# Side-chain requirements of a minibinder for a DinB superfamily protein

The site on this DinB superfamily protein from Actinomycetes mixes tryptophans and aliphatic side chains with histidines and charged groups. A binder has to cover the nonpolar surface without stripping water from polar groups and leaving them unpaired.

Target sequence: MSAPDERDLLLRMLENQRAGLRNALLGLTEEQARARPSASELSLSALVKHVTQGERVNVAGRIGRRPHAVETDPQAEWMAGFTVGPGETVEVLLDRMAEVARETEEVVRAERDLDRVVEVPDGVAQWLPPGTVLSVRWLLLHQIEEQARHAGHADVIRESIDGKGAWQLEAEAQGIAAPGWR

Starting binder, with 67 residues and three helices: SLKARGLARVKEAGETLSTEAPRDAWNFMYDLMLEQAREENPDGEIDEDALKARVSDDMAYLANLLT

Backbone model:
Amino acid sequence: MSAPDERDLLLRMLENQRAGLRNALLGLTEEQARARPSASELSLSALVKHVTQGERVNVAGRIGRRPHAVETDPQAEWMAGFTVGPGETVEVLLDRMAEVARETEEVVRAERDLDRVVEVPDGVAQWLPPGTVLSVRWLLLHQIEEQARHAGHADVIRESIDGKGAWQLEAEAQGIAAPGWR
Amino acid sequence: SLKARGLARVKEAGETLSTEAPRDAWNFMYDLMLEQAREENPDGEIDEDALKARVSDDMAYLANLLT
């Protein structure tokens, strides 16, 4: 039996974060999914929309170089990702996340060299720490990092809505009983 | 550094999904880039529309990369 491929590990970790975000929406109404219970504008629907957009741009676009994922109006598209439109229901947002996840798997499994450098424009590079090199591996690790941060935001938001924790929600999603405290 | 502070503002906007924070980040980046352009060409005219377009593109790239 061979050791796990690094690509399998990266894809699994990323899916764990998507699952956390998806589970945070389990059983909620559209009103609850759009609720902003903290001082910030964060909502569960906005978080799913945001991480989905970032994954599509960074993986399909920058790693995979797929034309449909290359931004045509980057500022307007980024700004639109901060709000949830009237037709962007939980079902629509989760369907998009699943579609982007499938494309991410295709892109990652096709990549032959995780150390391949993804070049950034000089105008962008000036804002990054000196000596920054963006490899395919770096971009994937960073996607996991950002989605994990937002999954943590989602856990706190879900807790504020109805008190359910991430482990309880994961059990419910799998159709098993959550452990009880005695 | 001033560029690190600009980057931090972009990250803050994506971290909180604030509809107002992108404007603050953009304004900070624009002010810095305008100052740099004036230092590089102190006697010349600055094409502010081109500079604004560049700041918008750079900010969006950074935001999608880092948030």

All structures and binding changes here are computed predictions, not laboratory measurements. Each variant is built on and compared with the baseline, the best design so far. Mutated residues belong to the binder, and their contact partners to the target.

## Helix 3 and the helix 1 region

Y61M+L65W alters helix 3, where Tyr61 lies against target Arg62, Pro121 and Val124, and Leu65 against Leu134 and Trp138. The variant is predicted to bind worse. Trp65 reaches the former partners of Tyr61 but leaves Trp138, while Met61 shifts to Pro74, suggesting that the indole displaces its neighbor.

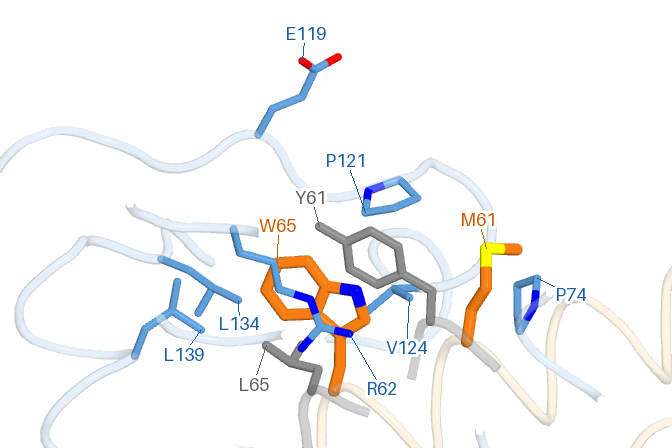
Y61M+L65W near target Arg62, Pro121 and Leu134, with old side chains gray, new ones orange and target residues blue. The close-ups each come from a single predicted structure, whose polar contacts are dashed; only those that persist from model to model count as bonds in the text.

A13R+L66F replaces Ala13, which touches target Trp78, and Leu66, which grazes Leu128, Trp138, His142 and Glu146. The predicted effect is strongly negative. No reliable binding pose emerges, so crowding by the larger side chains is only a possibility.

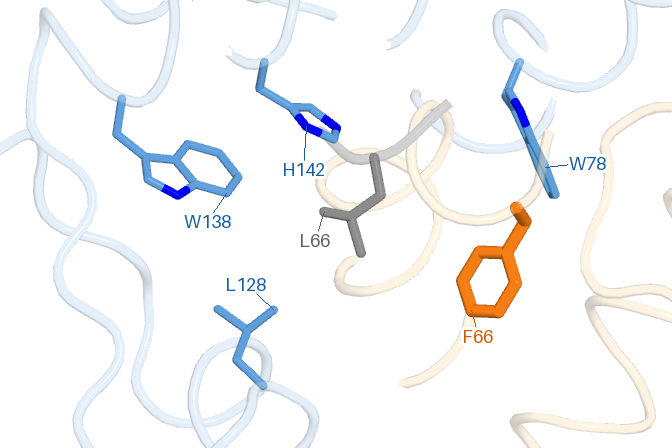
L66F overlaid on the earlier design's pose, near target Trp78, Trp138 and His142.

Y61E puts a carboxylate where the tyrosine ring meets target Arg62. Computed binding goes down. Glu61 keeps Pro121 and Val124 and makes a backbone hydrogen bond to Arg62, but no salt bridge. Ring packing probably matters more here than complementary charge.

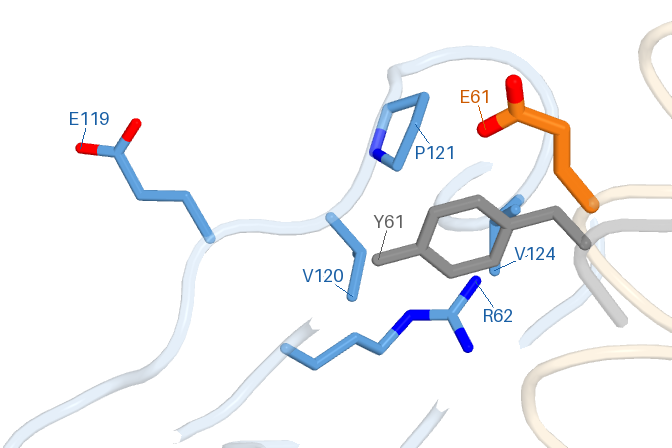
Y61E beside target Arg62, Pro121 and Val124.

L65I moves the branch point of the side chain facing target Leu134 and Trp138, and is predicted to be deleterious. Ile65 retains both and adds Leu128, but loses a backbone hydrogen bond to His142, which binder Asn64 picks up. Branching near the backbone may shift the helix end.

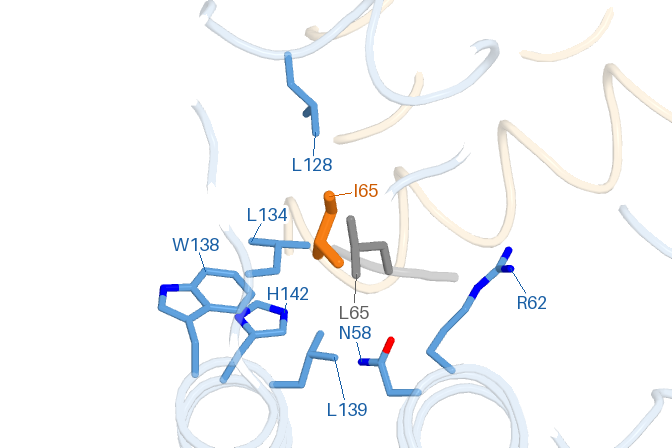
L65I among target Leu128, Leu134, Trp138 and His142.

L17F+Y61F removes the Tyr61 hydroxyl and enlarges loop residue Leu17, which contacts target Leu42, Ala46, Leu47, His50 and Phe82. The pair is predicted to be neutral. Phe17 trades Leu47 and Phe82 for Glu41, while Phe61 keeps the tyrosine's partners and adds Val120. Both may be tolerated, or their effects may cancel.

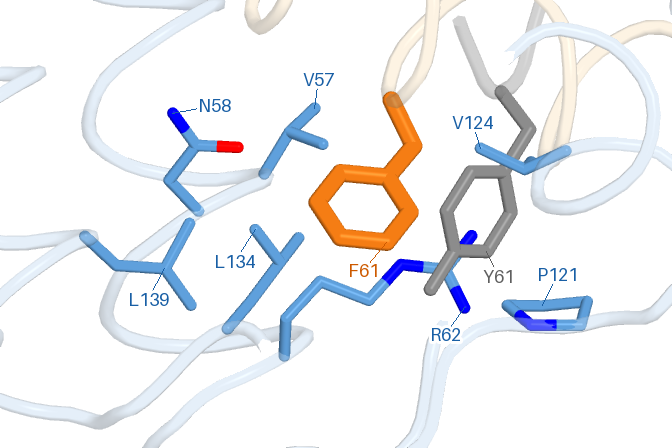
Y61F beside target Arg62, Pro121 and Val124.

Y61I+T67H replaces the same ring and the terminal Thr67, whose backbone hydrogen-bonds to target His50 and His150. This variant is predicted to bind more weakly. Ile61 retains the ring's partners, but His67 loses those bonds and only brushes His142, Glu146 and Arg149. Either mutation could be responsible.

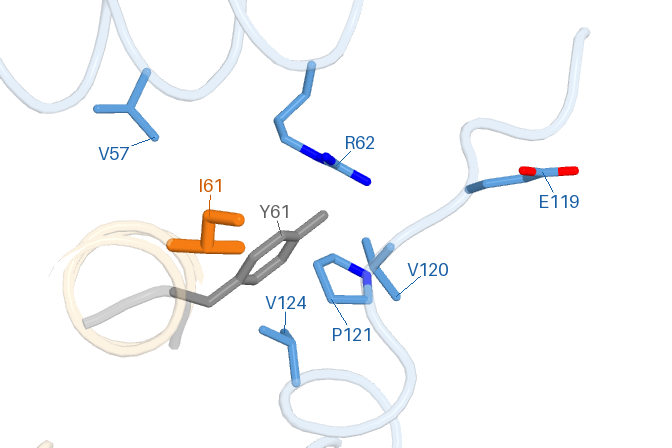
Y61I near target Arg62, Pro121 and Val124.

D58L+L66R changes Asp58, which rests on target Gly123 and Val124, and the loosely engaged Leu66. Computed binding drops sharply, and the binder cannot be placed with confidence. Arginine may be hard to accommodate near target Leu128 and Trp138, although no contacts confirm this.

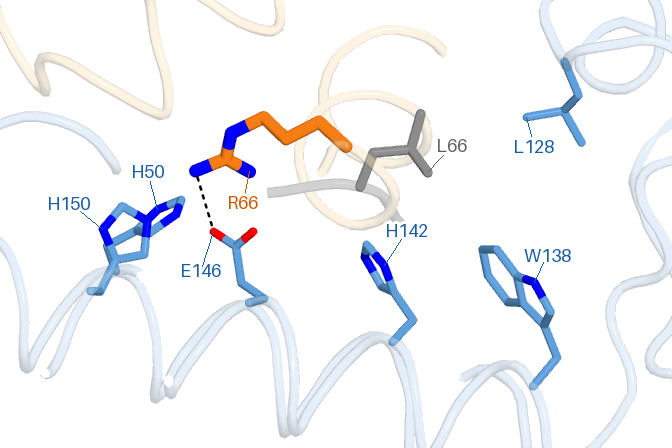
L66R near target Leu128, Trp138, His142 and Glu146.

## Helix 2 and the loop before it

L17F+P22L pairs the loop phenylalanine with a replacement for Pro22, which sits against target Trp78, Met79 and Phe82. The variant is predicted to bind far better and becomes the baseline. Phe17 holds all the partners of Leu17 plus Glu41. Leu22 preserves the proline's packing and adds a backbone hydrogen bond to Trp78, while binder Thr16 pairs with the target backbone at Glu41. The larger side chains plausibly fill adjoining nonpolar surfaces together, but neither is tested alone.

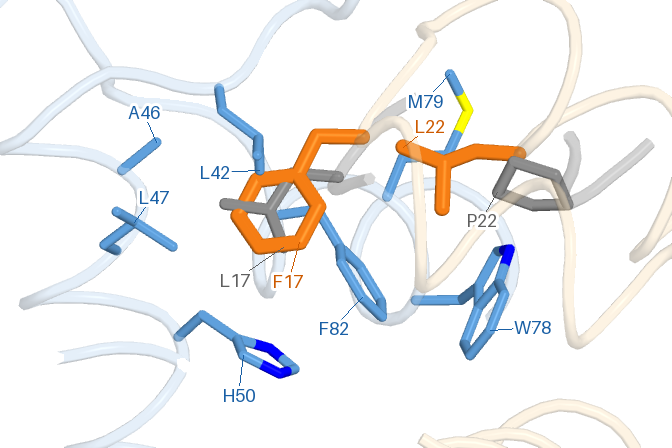
L17F+P22L against target Leu42, Leu47, His50, Trp78 and Phe82.

W26F+L62V shrinks Trp26, which contacts target Gln75 and Trp78, and Leu62, which contacts Val124 and Trp127. It is predicted to be strongly deleterious. Phe26 only skims Gln75 and Val62 loses Val124, suggesting an underfilled interface.

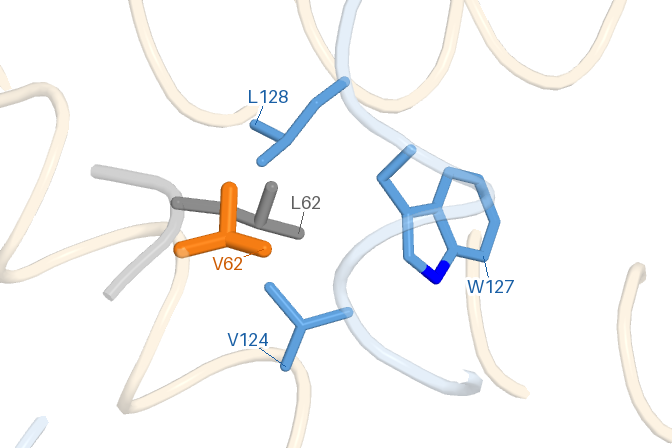
L62V beside target Val124, Trp127 and Leu128.

W26F+M29L combines the smaller ring with a change at Met29, a partner of target Trp127. The predicted effect is negative. Both positions keep their partners and Phe26 adds Pro74, so the local contacts do not explain the decline.

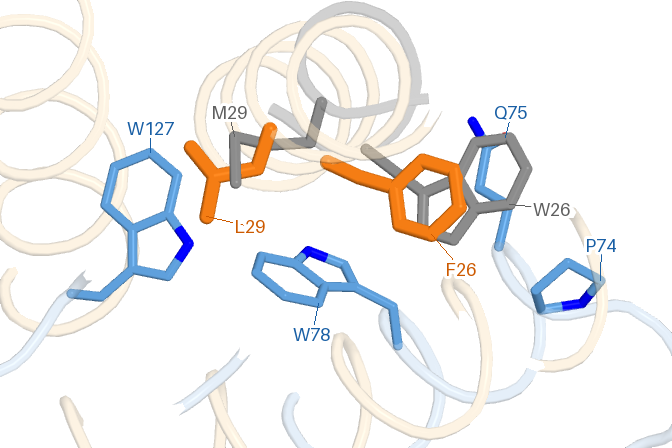
W26F+M29L near target Pro74, Gln75, Trp78 and Trp127.

W26F alone isolates the loss of the indole next to target Gln75 and Trp78. Computed binding is essentially unchanged, and the baseline keeps Trp26. Phe26 makes no persistent contact, so the indole appears dispensable. This points to L62V and M29L as the likely liabilities in the preceding pairs.

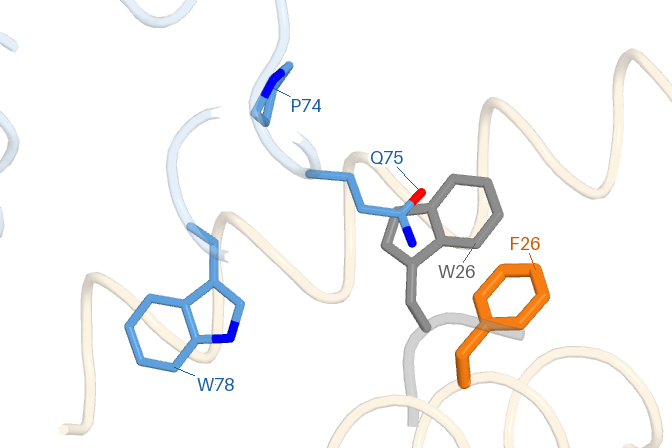
W26F beside target Pro74, Gln75 and Trp78.

## Around target Trp127, Met79 and Leu42

L7F+Y61T enlarges Leu7, on target Trp127, and shortens Tyr61, which now also reaches Leu134. The pair is predicted to bind worse. Phe7 stays on Trp127, while Thr61 hydrogen-bonds to Arg62 but gives up Pro121 and Leu134. Again, a polar bond seems a poor substitute for the ring.

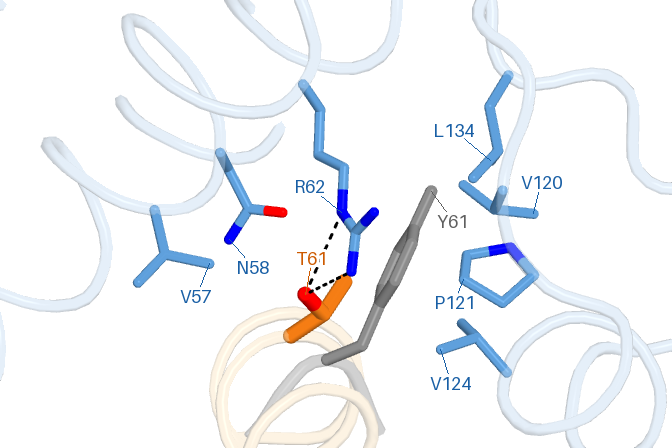
Y61T near target Arg62, Pro121, Val124 and Leu134.

L7F+R23S repeats the helix 1 mutation and shortens Arg23, which lies along target Met79. Computed binding falls. Ser23 still meets Met79, but Phe7 hardly reaches Trp127, and binder Asn27 loses its hydrogen bond to target Gln75. The cost cannot be assigned to either mutation.

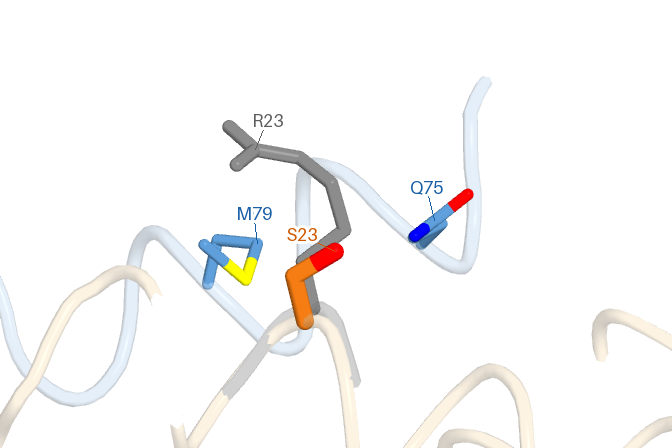
R23S beside target Gln75 and Met79.

L7Y+L62Q brings polar groups to two leucine positions that contact target Trp127. The variant is predicted to bind much more weakly. Tyr7 makes only glancing contact, and Gln62 loses Val124, as Val62 does. Position 62 may need both the reach and the nonpolar character of leucine.

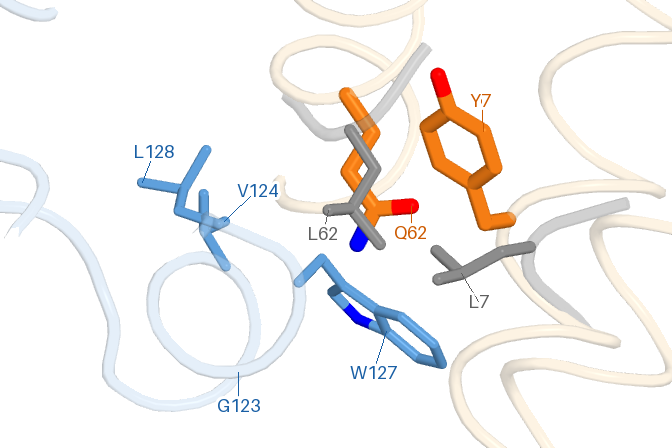
L7Y+L62Q near target Val124, Trp127 and Leu128.

F17W expands the loop ring lodged among target Leu42, Leu47, His50 and Phe82. Its predicted effect is negative. Trp17 keeps these partners but loses Glu41, and binder Thr19 no longer hydrogen-bonds to that glutamate. The indole may push the loop out of position.

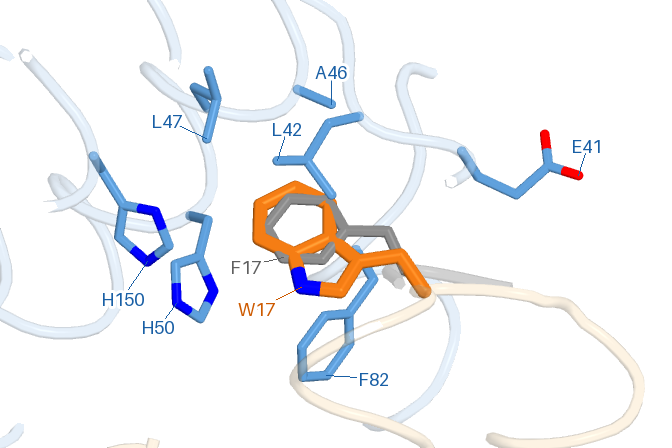
F17W among target Glu41, Leu42, His50 and Phe82.

## Helices 2 and 3 and their connecting loop

W26F+D57R reduces the ring at target Gln75 and Trp78 and reverses the charge of Asp57, which has no lasting target contact. The pair is predicted to be beneficial and is carried forward. Phe26 contacts Trp78 and binder Phe17 gains target His150, while Arg57 remains unengaged. Since W26F alone is neutral, D57R probably supplies the gain in this background, perhaps through longer-range electrostatics or better helix formation.

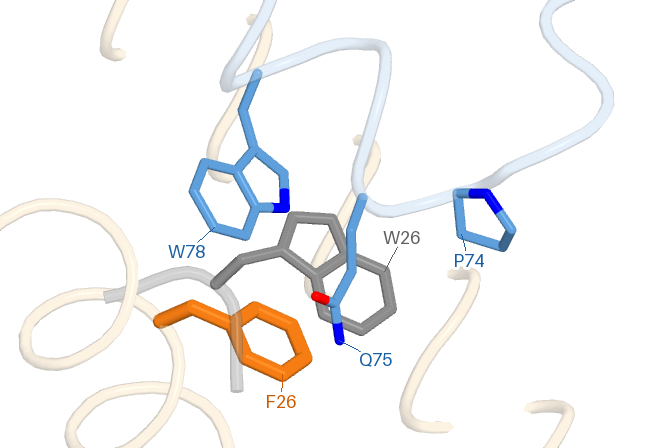
W26F near target Pro74, Gln75 and Trp78.

D47G removes a loop side chain with no stable target partner. The variant is predicted to bind more tightly and becomes the baseline. Gly47 also has no partner, although binder Lys3 now hydrogen-bonds to the target backbone at Gln126 and Leu128. Glycine may ease the turn between the helices, but direct contacts give no explanation.

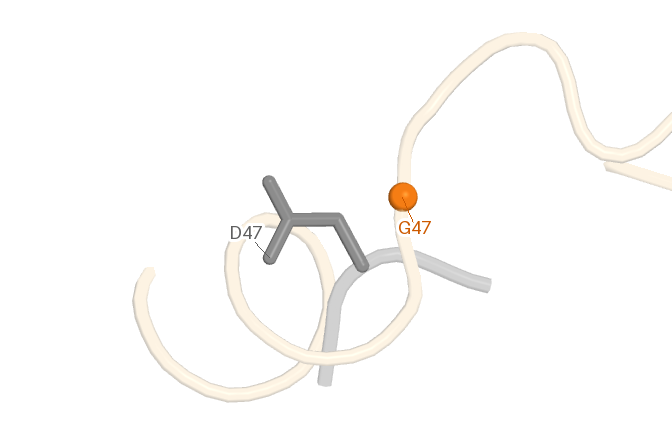
D47G with the old binder overlaid on the new pose and no target residue close enough to draw.

E40P+D58L replaces Glu40, which hydrogen-bonds to target Gln126, and Asp58, on Gly123 and Val124. Computed binding goes down steeply. Leu58 keeps its partners, whereas Pro40 loses the bond and may distort helix 2. D58L also appears in an earlier strongly deleterious pair, so proline cannot take all the blame.

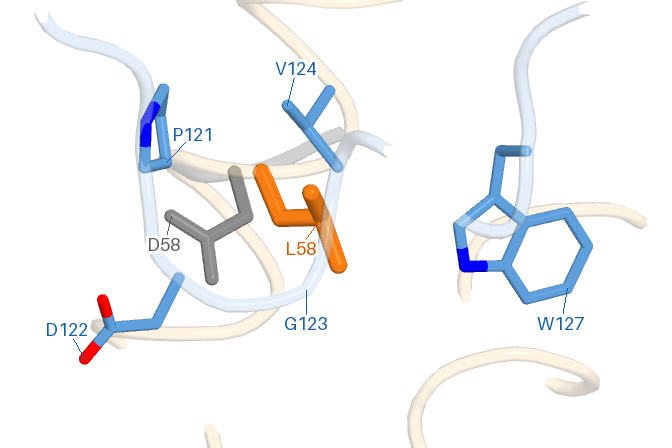
D58L beside target Gly123, Val124 and Trp127.

## The interface as a whole

The best design carries L17F+P22L+W26F+D47G+D57R. It has a confidently modelled interface and is predicted to bind far better than the start.

Its sequence: SLKARGLARVKEAGETFSTEALRDAFNFMYDLMLEQAREENPDGEIGEDALKARVSRDMAYLANLLT

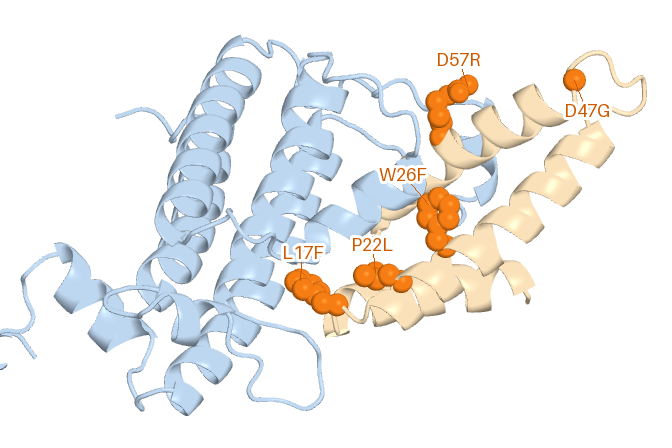
The final complex, with the target pale blue, the binder pale orange and side chains that differ from the start as orange spheres.

The predictions favor nonpolar side chains of closely matched size. Binder Phe17 and Leu22 together cover target Leu42, Leu47, His50, Trp78 and Phe82. Helix 3 does best with an aromatic ring at position 61 against target Arg62 and Pro121, leucine at 62 against Val124, and leucine at 65 against Leu134 and Trp138. Binder Met29 suits target Trp127, and phenylalanine suffices at position 26. Outside the contact surface, binder Gly47 is favored, as is Arg57 alongside Phe26.

The predictions disfavor tryptophan at binder position 17, isoleucine at 65 and glutamate at 61. Evidence from paired mutations also argues, less firmly, against other nonaromatic residues at 61, shorter or polar residues at 62, bulkier residues at 66, leucine at 58 and proline at 40.